# Designing a minibinder for a Novosphingobium HPt domain-containing protein

The target is an HPt domain-containing protein from Novosphingobium.

Target sequence: MSEQLSRLAAIRTRFLERLEAQRLVLERSSRLEGANSEVHDIVHKIAGMAGSLGFPDLSAAASAVDMLLVNDNTVNLPGTPQFNRLMKQIETDLATR

Starting binder sequence: MKIEEVKKVVKILVEELKKLPPDDPEFGRILQAALLLKAQLKESGEYESIEKKFQKELGKILKEKDFKGYDEDFKELIELLIQ

The predicted pose of the binder on its target:
């Protein structure tokens, strides 16, 4: 329709493509000792972008994990409800794209 | 939507973006609303004066915000708002 809406759609598509790859990295890195800094960087980027692209639940879930890591960068992420909520939300949004 | 309601919505979105830090999840939600409204106003053509004022206010706000750590796609989103 408009050029601006087309550009927004392209950004959203690239975000979702990147999110698919990030899901795999998050699954692996959250289970590795010393990798929470990498997880934190990914989660921070998701939190910052998701709301603007029409994924408010994803933004909220990513923000919760972001804050968890700010408070304790050594937390065992797979054992937290915040991380499990984030991973489920990523799966949901990718499945309904 | 009547012109006075559009002016009110634009004012609300501008004020919320001014006060929220970029890392607040609400900021992203409000930014999306601003993106969509701006696109609708531009497509309509009936609200050209309001759309231009909105674009100007968004540009001022977003130049003052700190987007440290945000990637190139986020910068493109910001460009959509100020064009």
């Amino acid at each position: 329709m408009s050029e601006q809406l087309s550009r927004l759609a392209a950004i959203r598509t690239r975000f979702l493509e990147r999110l698919e790859a990030q899901r795999l990295v998050l699954e692996r890195s959250s289970r590795l000792e010393g990798a929470n800094s990498e997880v934190h960087d990914i989660v921070h980027k998701i939190a910052g972008m998701a709301g603007s692209l029409g994924f408010p639940d994803l933004s909220a879930a990513a923000s919760a994990v972001d804050m968890l890591l700010v408070n304790d960068n050594t937390v065992n992420l797979p054992g937290t409800p915040q991380f499990n909520r984030l991973m489920k939300q990523i799966e949901t949004d990718l499945a309904t794209r | 939507m009547k012109i006075e309601e559009v002016k009110k919505v634009v004012k609300i979105l501008v004020e919320e973006l001014k006060k929220l830090p970029p890392d607040d999840p609400e900021f992203g939600r409000i930014l999306q609303a601003a993106l969509l409204l701006k696109a609708q106003l531009k497509e309509s053509g009936e609200y050209e004066s309001i759309e231009k004022k909105f674009q100007k206010e968004l540009g001022k706000i977003l130049k003052e915000k700190d987007f440290k750590g945000y990637d190139e796609d986020f910068k493109e989103l910001i460009e959509l708002l100020i064009q």

All structures and outcomes here are computed, not measured, and reflect a model's prediction of binding from how it rates the interface.

## Round 1

Problem: The starting binder, our first incumbent, has no reliably predicted position on the target. What happens with Tyr70→Phe in a binder loop and Phe74→Ser in helix 4?

Solution: The variant ranks worse and is dropped. It cannot be placed reliably either, so contacts offer no explanation.

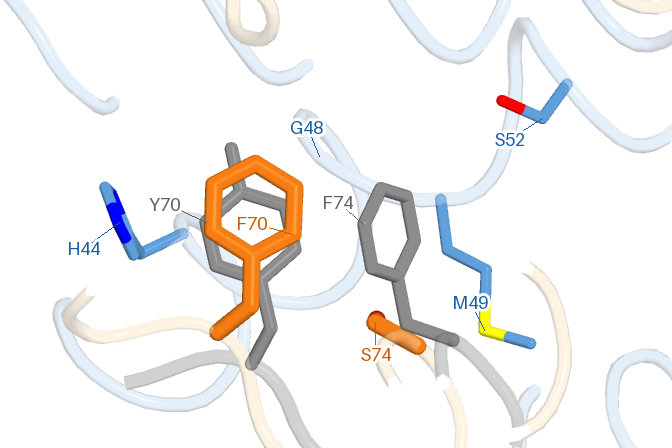
Tyr70→Phe and Phe74→Ser near target His44, Met49 and Ser52, with old side chains gray, new ones orange and target residues blue. These views use one predicted model apiece and draw its polar contacts as dashes; the discussion ignores those that don't recur across predictions.

## Round 2

Problem: Binder Leu77, in helix 4, has no established target partners. How does the smaller side chain of Leu77→Val fare?

Solution: The ranking is essentially unchanged, and the incumbent stays. The docking remains too uncertain to interpret.

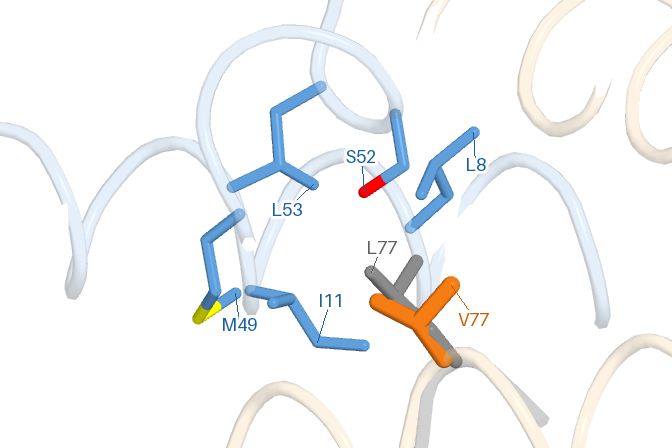
Leu77→Val with target Leu8, Ile11, Ser52 and Leu53.

## Round 3

Problem: Pro25→Asp adds a charge to binder helix 2, and Asp73→Ser removes one from helix 4. Neither original residue has known contacts. What is the effect?

Solution: This pair scores below the incumbent and is discarded. There is still no dependable complex to show why.

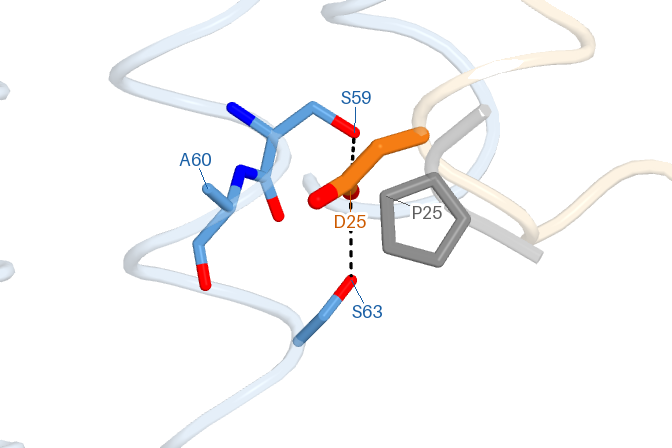
Pro25→Asp with target Ser59, Ala60 and Ser63.

## Round 4

Problem: Arg29→Ile in helix 2 and Leu80→Ile in helix 4 both introduce branched hydrophobic side chains, again at binder positions without established contacts. How do they compare?

Solution: The variant ranks better and becomes the incumbent, now with a definite predicted position. Ile29 grazes the target's Gly51 and Ser52, while Ile80 rests against its Gln4, Arg7 and Leu8. Nonpolar contact at both sites may help seat the binder, though neither mutation can be credited alone.

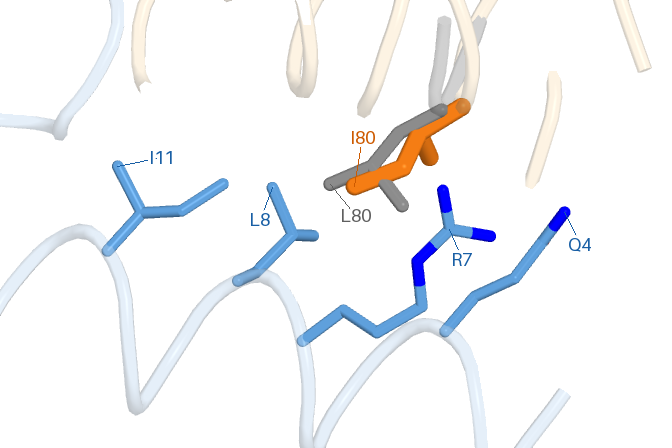
Leu80→Ile with target Gln4, Arg7, Leu8 and Ile11.

## Round 5

Problem: The binder's loop residue Asp71 forms a salt bridge with target Arg18. Glu76, in helix 4, forms one with target Arg7 and also touches Ile11. What follows from Asp71→Glu and Glu76→Ile?

Solution: The design ranks far worse and is rejected. The model can no longer place it with confidence. Isoleucine cannot pair with arginine's charge, a plausible cause, but the longer acid at 71 may also contribute.

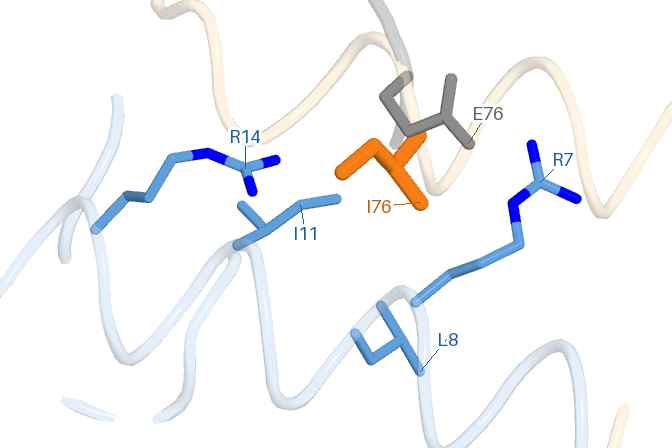
Glu76→Ile overlaid on the incumbent's pose, with target Arg7, Ile11 and Arg14.

## Round 6

Problem: Binder Leu35, in helix 2, lightly touches target Leu8 and Ser52, and Ile80 lies against target Gln4, Arg7 and Leu8. What do Leu35→Gln and Ile80→Glu do?

Solution: They score below the incumbent, which stays. The docking becomes uncertain. Both mutations put polar groups beside the target's Leu8, which probably prefers hydrophobic neighbours.

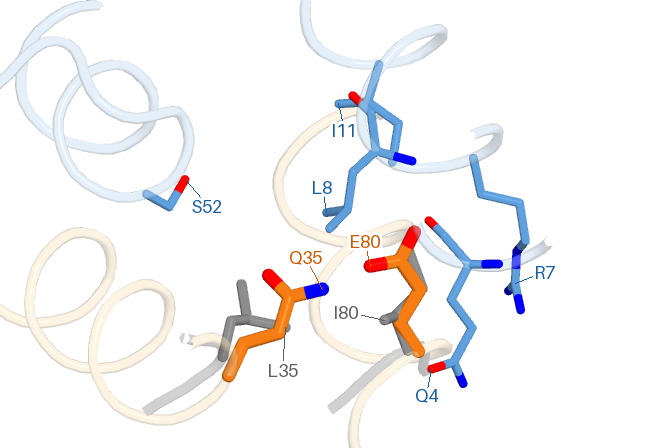
Leu35→Gln and Ile80→Glu overlaid on the incumbent's pose, with target Gln4, Arg7, Leu8 and Ser52.

## Round 7

Problem: Ala39, in binder helix 2, just reaches target Met1. Binder Asp73 contacts target Ile11 and forms salt bridges with Arg14 and Arg18. Where do Ala39→Leu and Asp73→Ser leave the design?

Solution: Far below the incumbent, so both are dropped. No reliable complex emerges. Serine lacks the charge that engages the two arginines, a likely cost, although the leucine's share is unknown.

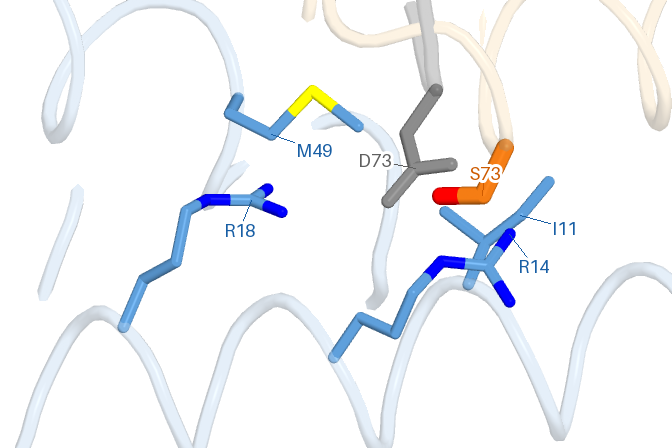
Asp73→Ser overlaid on the incumbent's pose, with target Ile11, Arg14 and Arg18.

## Round 8

Problem: Binder Val6, in helix 1, has no consistent target contact, while Gln32, in helix 2, sits against target Ser52. How do Val6→Ala and Gln32→Tyr perform?

Solution: The pair ranks far better, and both are carried forward. Tyr32 covers target Ser52, Leu53 and Gly54, while Ala6 stays off the interface. Target Ser52 also gains contact with binder Leu77 and loses it with Leu31. A broad aromatic ring probably suits this surface, where glycine leaves the backbone exposed, but the tyrosine is not tested alone.

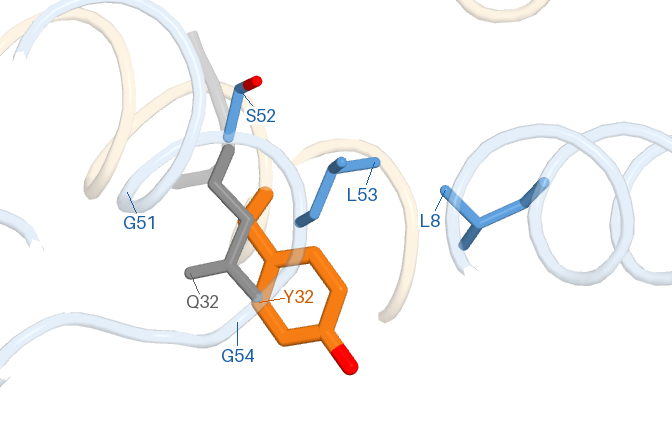
Gln32→Tyr with target Ser52, Leu53 and Gly54.

## Round 9

Problem: Leu36, in binder helix 2, makes no lasting contact with the target. What does Leu36→Met change?

Solution: It scores above the incumbent and replaces it. Met36 brushes the target's Leu8. Its longer, flexible side chain may extend the hydrophobic interface, though so light a contact is only a partial explanation.

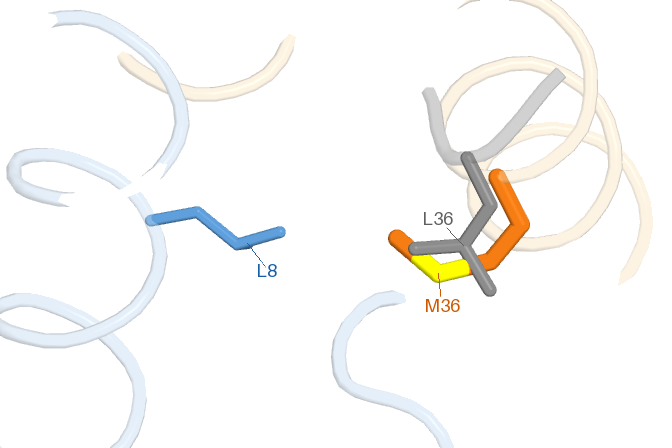
Leu36→Met with target Leu8.

## Round 10

Problem: Binder Ala39 has only a faint contact with target Met1. How does the longer, polar side chain of Ala39→Gln compare?

Solution: It ranks about level and is not adopted. Gln39 lies against the target's Met1 and Leu5, but extra contact at this edge of the site apparently adds little.

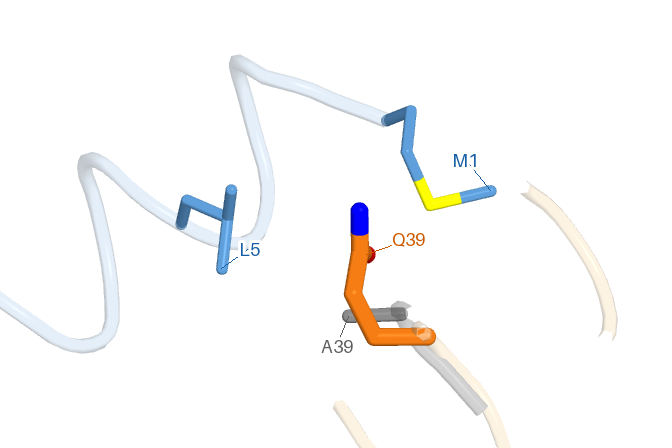
Ala39→Gln with target Met1 and Leu5.

## Round 11

Problem: Binder Leu77 now contacts target Ile11, Ser52 and Leu53. What does Leu77→Val do in this setting?

Solution: The variant ranks better and is the new incumbent. Val77 retains only target Ile11, but binder Ile29 now meets target Pro56, and binder Leu35 settles against target Leu8. The smaller residue may let helix 2 fit more closely. That would be consistent with its lack of effect in round 2, when there was no settled interface to refine.

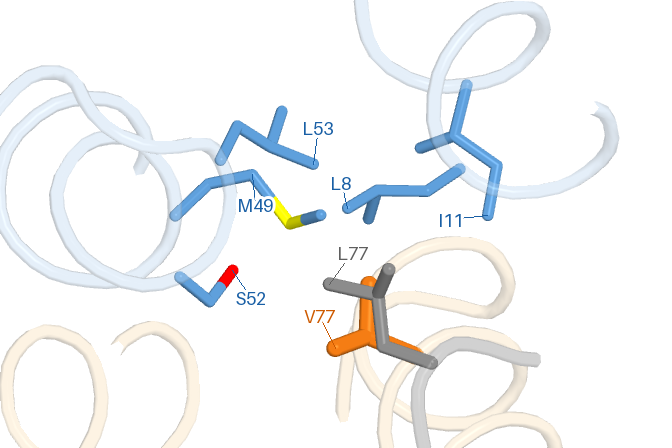
Leu77→Val with target Leu8, Ile11, Ser52 and Leu53.

## Round 12

Problem: Glu26, in binder helix 2, has no regular target partner. Binder Asp73 touches target Ile11 and Met49 and pairs with Arg14 and Arg18. What comes of Glu26→Pro and Asp73→Glu?

Solution: The result scores far below the incumbent and is set aside. Glu73 keeps its other contacts but loses target Arg14, while binder Glu76 switches from target Arg7 to Arg14. Pro26 stays clear of the target. The rearranged salt bridges may be less favorable, and proline may also disturb the helix.

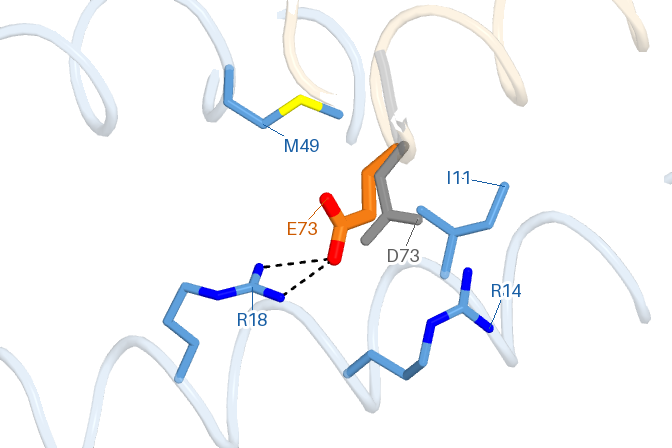
Asp73→Glu with target Ile11, Arg14, Arg18 and Met49.

## Round 13

Problem: Binder Leu35 rests on target Leu8, and Asp73 again starts against target Ile11, Met49, Arg14 and Arg18. What about Leu35→Val with Asp73→Glu?

Solution: This combination ranks far worse, leaving the incumbent in place. Val35 only skims target Leu5 and Leu8. Glu73 keeps both salt bridges and Met49 but loses Ile11. Binder Glu76 again trades target Arg7 for Arg14, and binder Val77 gains target Leu8. Looser hydrophobic packing and shifted charge pairs could both be responsible.

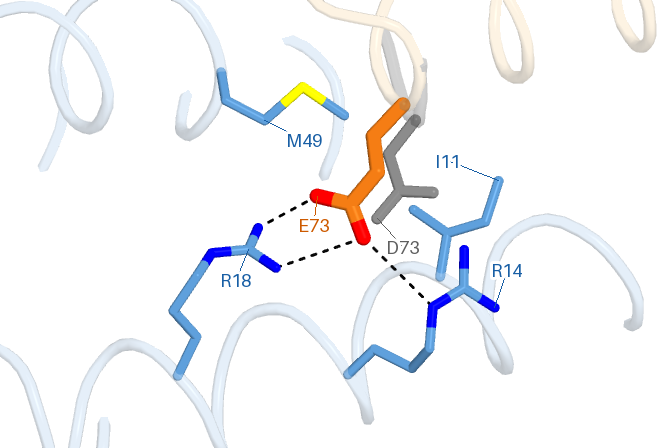
Asp73→Glu with target Ile11, Arg14, Arg18 and Met49.

## Round 14

Problem: Binder Ala39 now sits fully against target Met1. How does Ala39→Gln fare from here?

Solution: It scores neither clearly above nor below the incumbent, so alanine stays. Gln39 again reaches target Met1 and Leu5, suggesting that this position tolerates glutamine without rewarding it.

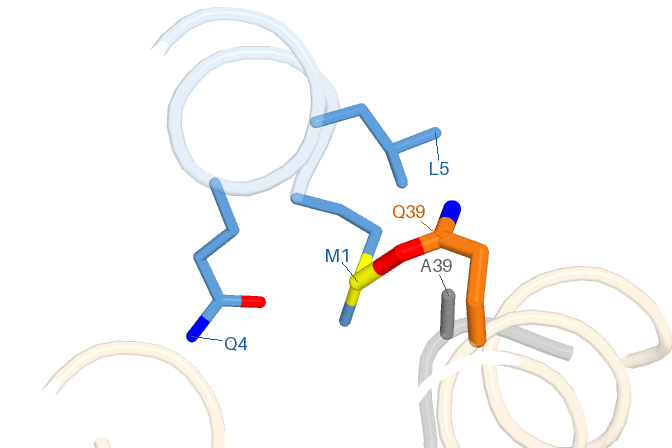
Ala39→Gln with target Met1, Gln4 and Leu5.

## Round 15

Problem: Lys38, in binder helix 2, grazes target Gln4, and binder Asp71 now grazes target Met49. What is the effect of Lys38→Asp and Asp71→Glu?

Solution: The variant ranks far worse and is discarded. Its position on the target becomes uncertain, which such faint original contacts do not explain. Asp71→Glu also appears in round 5, making it a suspect, but it is never tested alone.

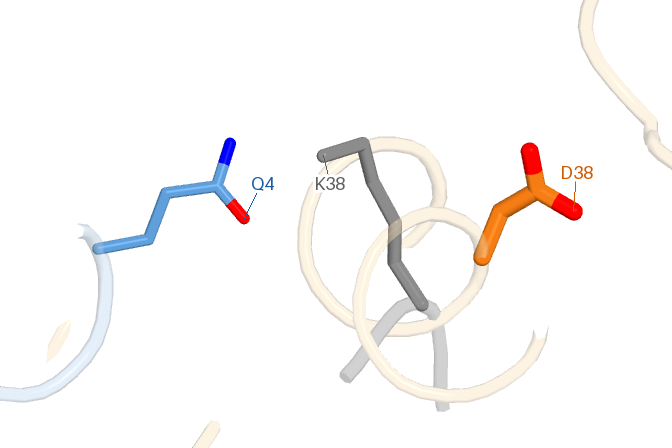
Lys38→Asp overlaid on the incumbent's pose, with target Gln4.

## Round 16

Problem: Binder Asp73 contacts target Ile11 and Met49 and bridges Arg14 and Arg18. What does Asp73→Glu do by itself?

Solution: On its own it ranks worse, and aspartate is retained. Glu73 keeps the same partners, while binder Glu76 gains a salt bridge to target Arg14 and binder Ala39 loses target Met1. The charge is unchanged, so the extra methylene probably shifts the fit. The larger drops in rounds 12 and 13 suggest that the accompanying mutations add costs of their own.

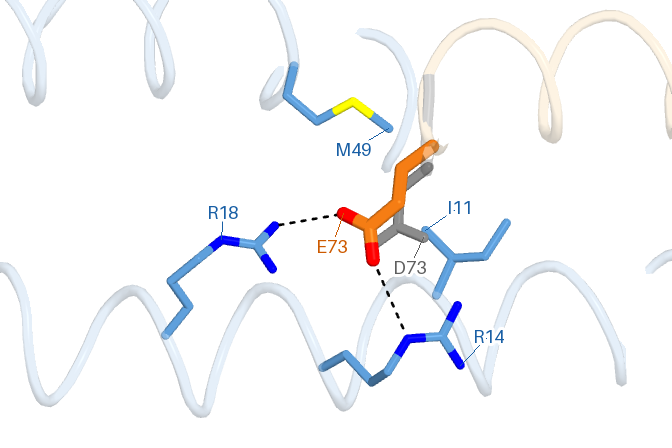
Asp73→Glu with target Ile11, Arg14, Arg18 and Met49.

## Round 17

Problem: Binder Phe74 lies against target Met49 and Ser52, and Glu76 pairs with target Arg7 while touching Ile11. How do Phe74→Tyr and Glu76→Pro compare?

Solution: They score far below the incumbent and are rejected. The model finds no dependable docking. Proline removes the charge and probably distorts helix 4, while tyrosine's hydroxyl may be hard to accommodate. The two effects cannot be separated.

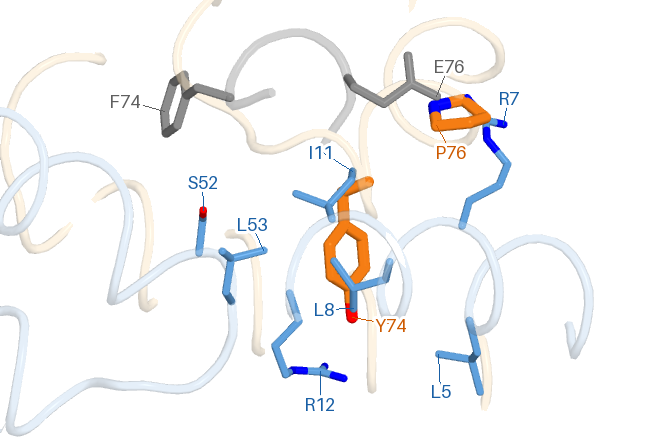
Phe74→Tyr and Glu76→Pro overlaid on the incumbent's pose, with target Arg7, Ile11, Ser52 and Leu53.

## Round 18

Problem: Val10, in binder helix 1, has no persistent contact with the target. What happens with Val10→Ala?

Solution: The two designs rank about the same, and the incumbent stays. Ala10 is also away from the interface, which probably explains the tie.

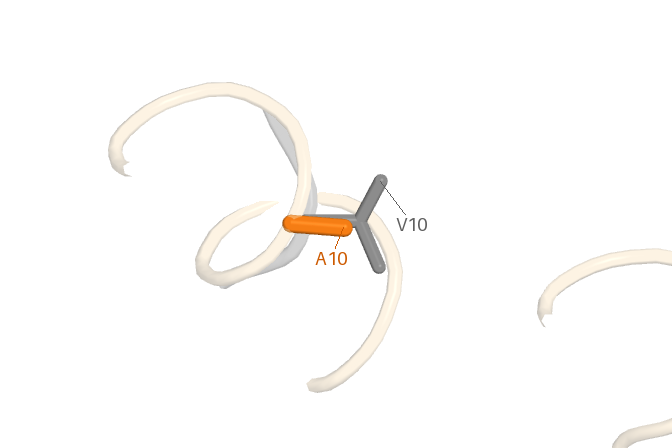
Val10→Ala, with no target residue close enough to be drawn.

## The best design

The overall best is the incumbent from round 11, carrying Val6→Ala, Arg29→Ile, Gln32→Tyr, Leu36→Met, Leu77→Val and Leu80→Ile. It ranks far better than the start, and its interface is predicted with confidence.

Final binder sequence: MKIEEAKKVVKILVEELKKLPPDDPEFGIILYAALMLKAQLKESGEYESIEKKFQKELGKILKEKDFKGYDEDFKEVIEILIQ

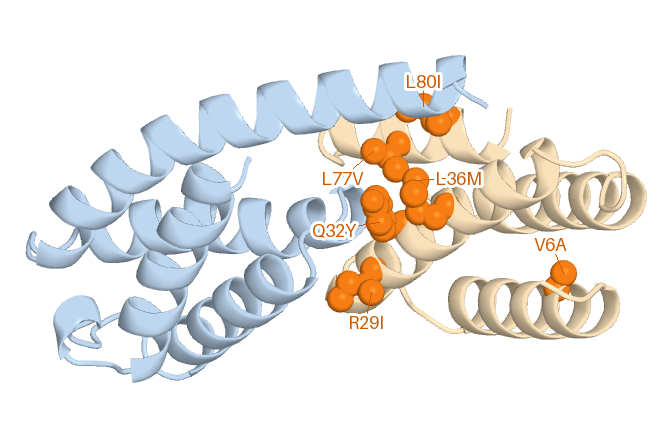
The whole final complex, with the target pale blue, the binder pale orange and side chains that differ from the start as orange spheres.

## What the predictions favor

The predictions favor a binder that presents helices 2 and 4 to a hydrophobic patch bordered by arginines. On helix 2, aromatic Tyr32 covers target Ser52, Leu53 and Gly54, Ile29 meets target Pro56, and Gly28 makes a backbone hydrogen bond with target Ser52. Hydrophobic Leu35 and Met36 face target Leu8. Ala39 and Lys42 touch target Met1, where glutamine at binder position 39 brings no advantage.

On helix 4, Phe74 rests on target Met49 and Ser52, a compact Val77 on Ile11, and Ile80 on Gln4, Arg7 and Leu8. The binder's Ile80 and Gln83 also hydrogen-bond to the target's Gln4, and Gln83 to its Arg7. The arginines appear to want well-placed acids: a short aspartate at binder position 73 for target Arg14 and Arg18, and glutamate at 76 for target Arg7.

The clearest change to avoid is lengthening Asp73 to glutamate. Evidence from paired mutations also cautions against removing the charge at binder positions 73 or 76, placing polar residues at 35 or 80, shortening Leu35, replacing Asp71 or Phe74, and introducing proline into either contacting helix. Against this target, the predicted fit of the whole interface seems to matter more than how much any one side chain touches.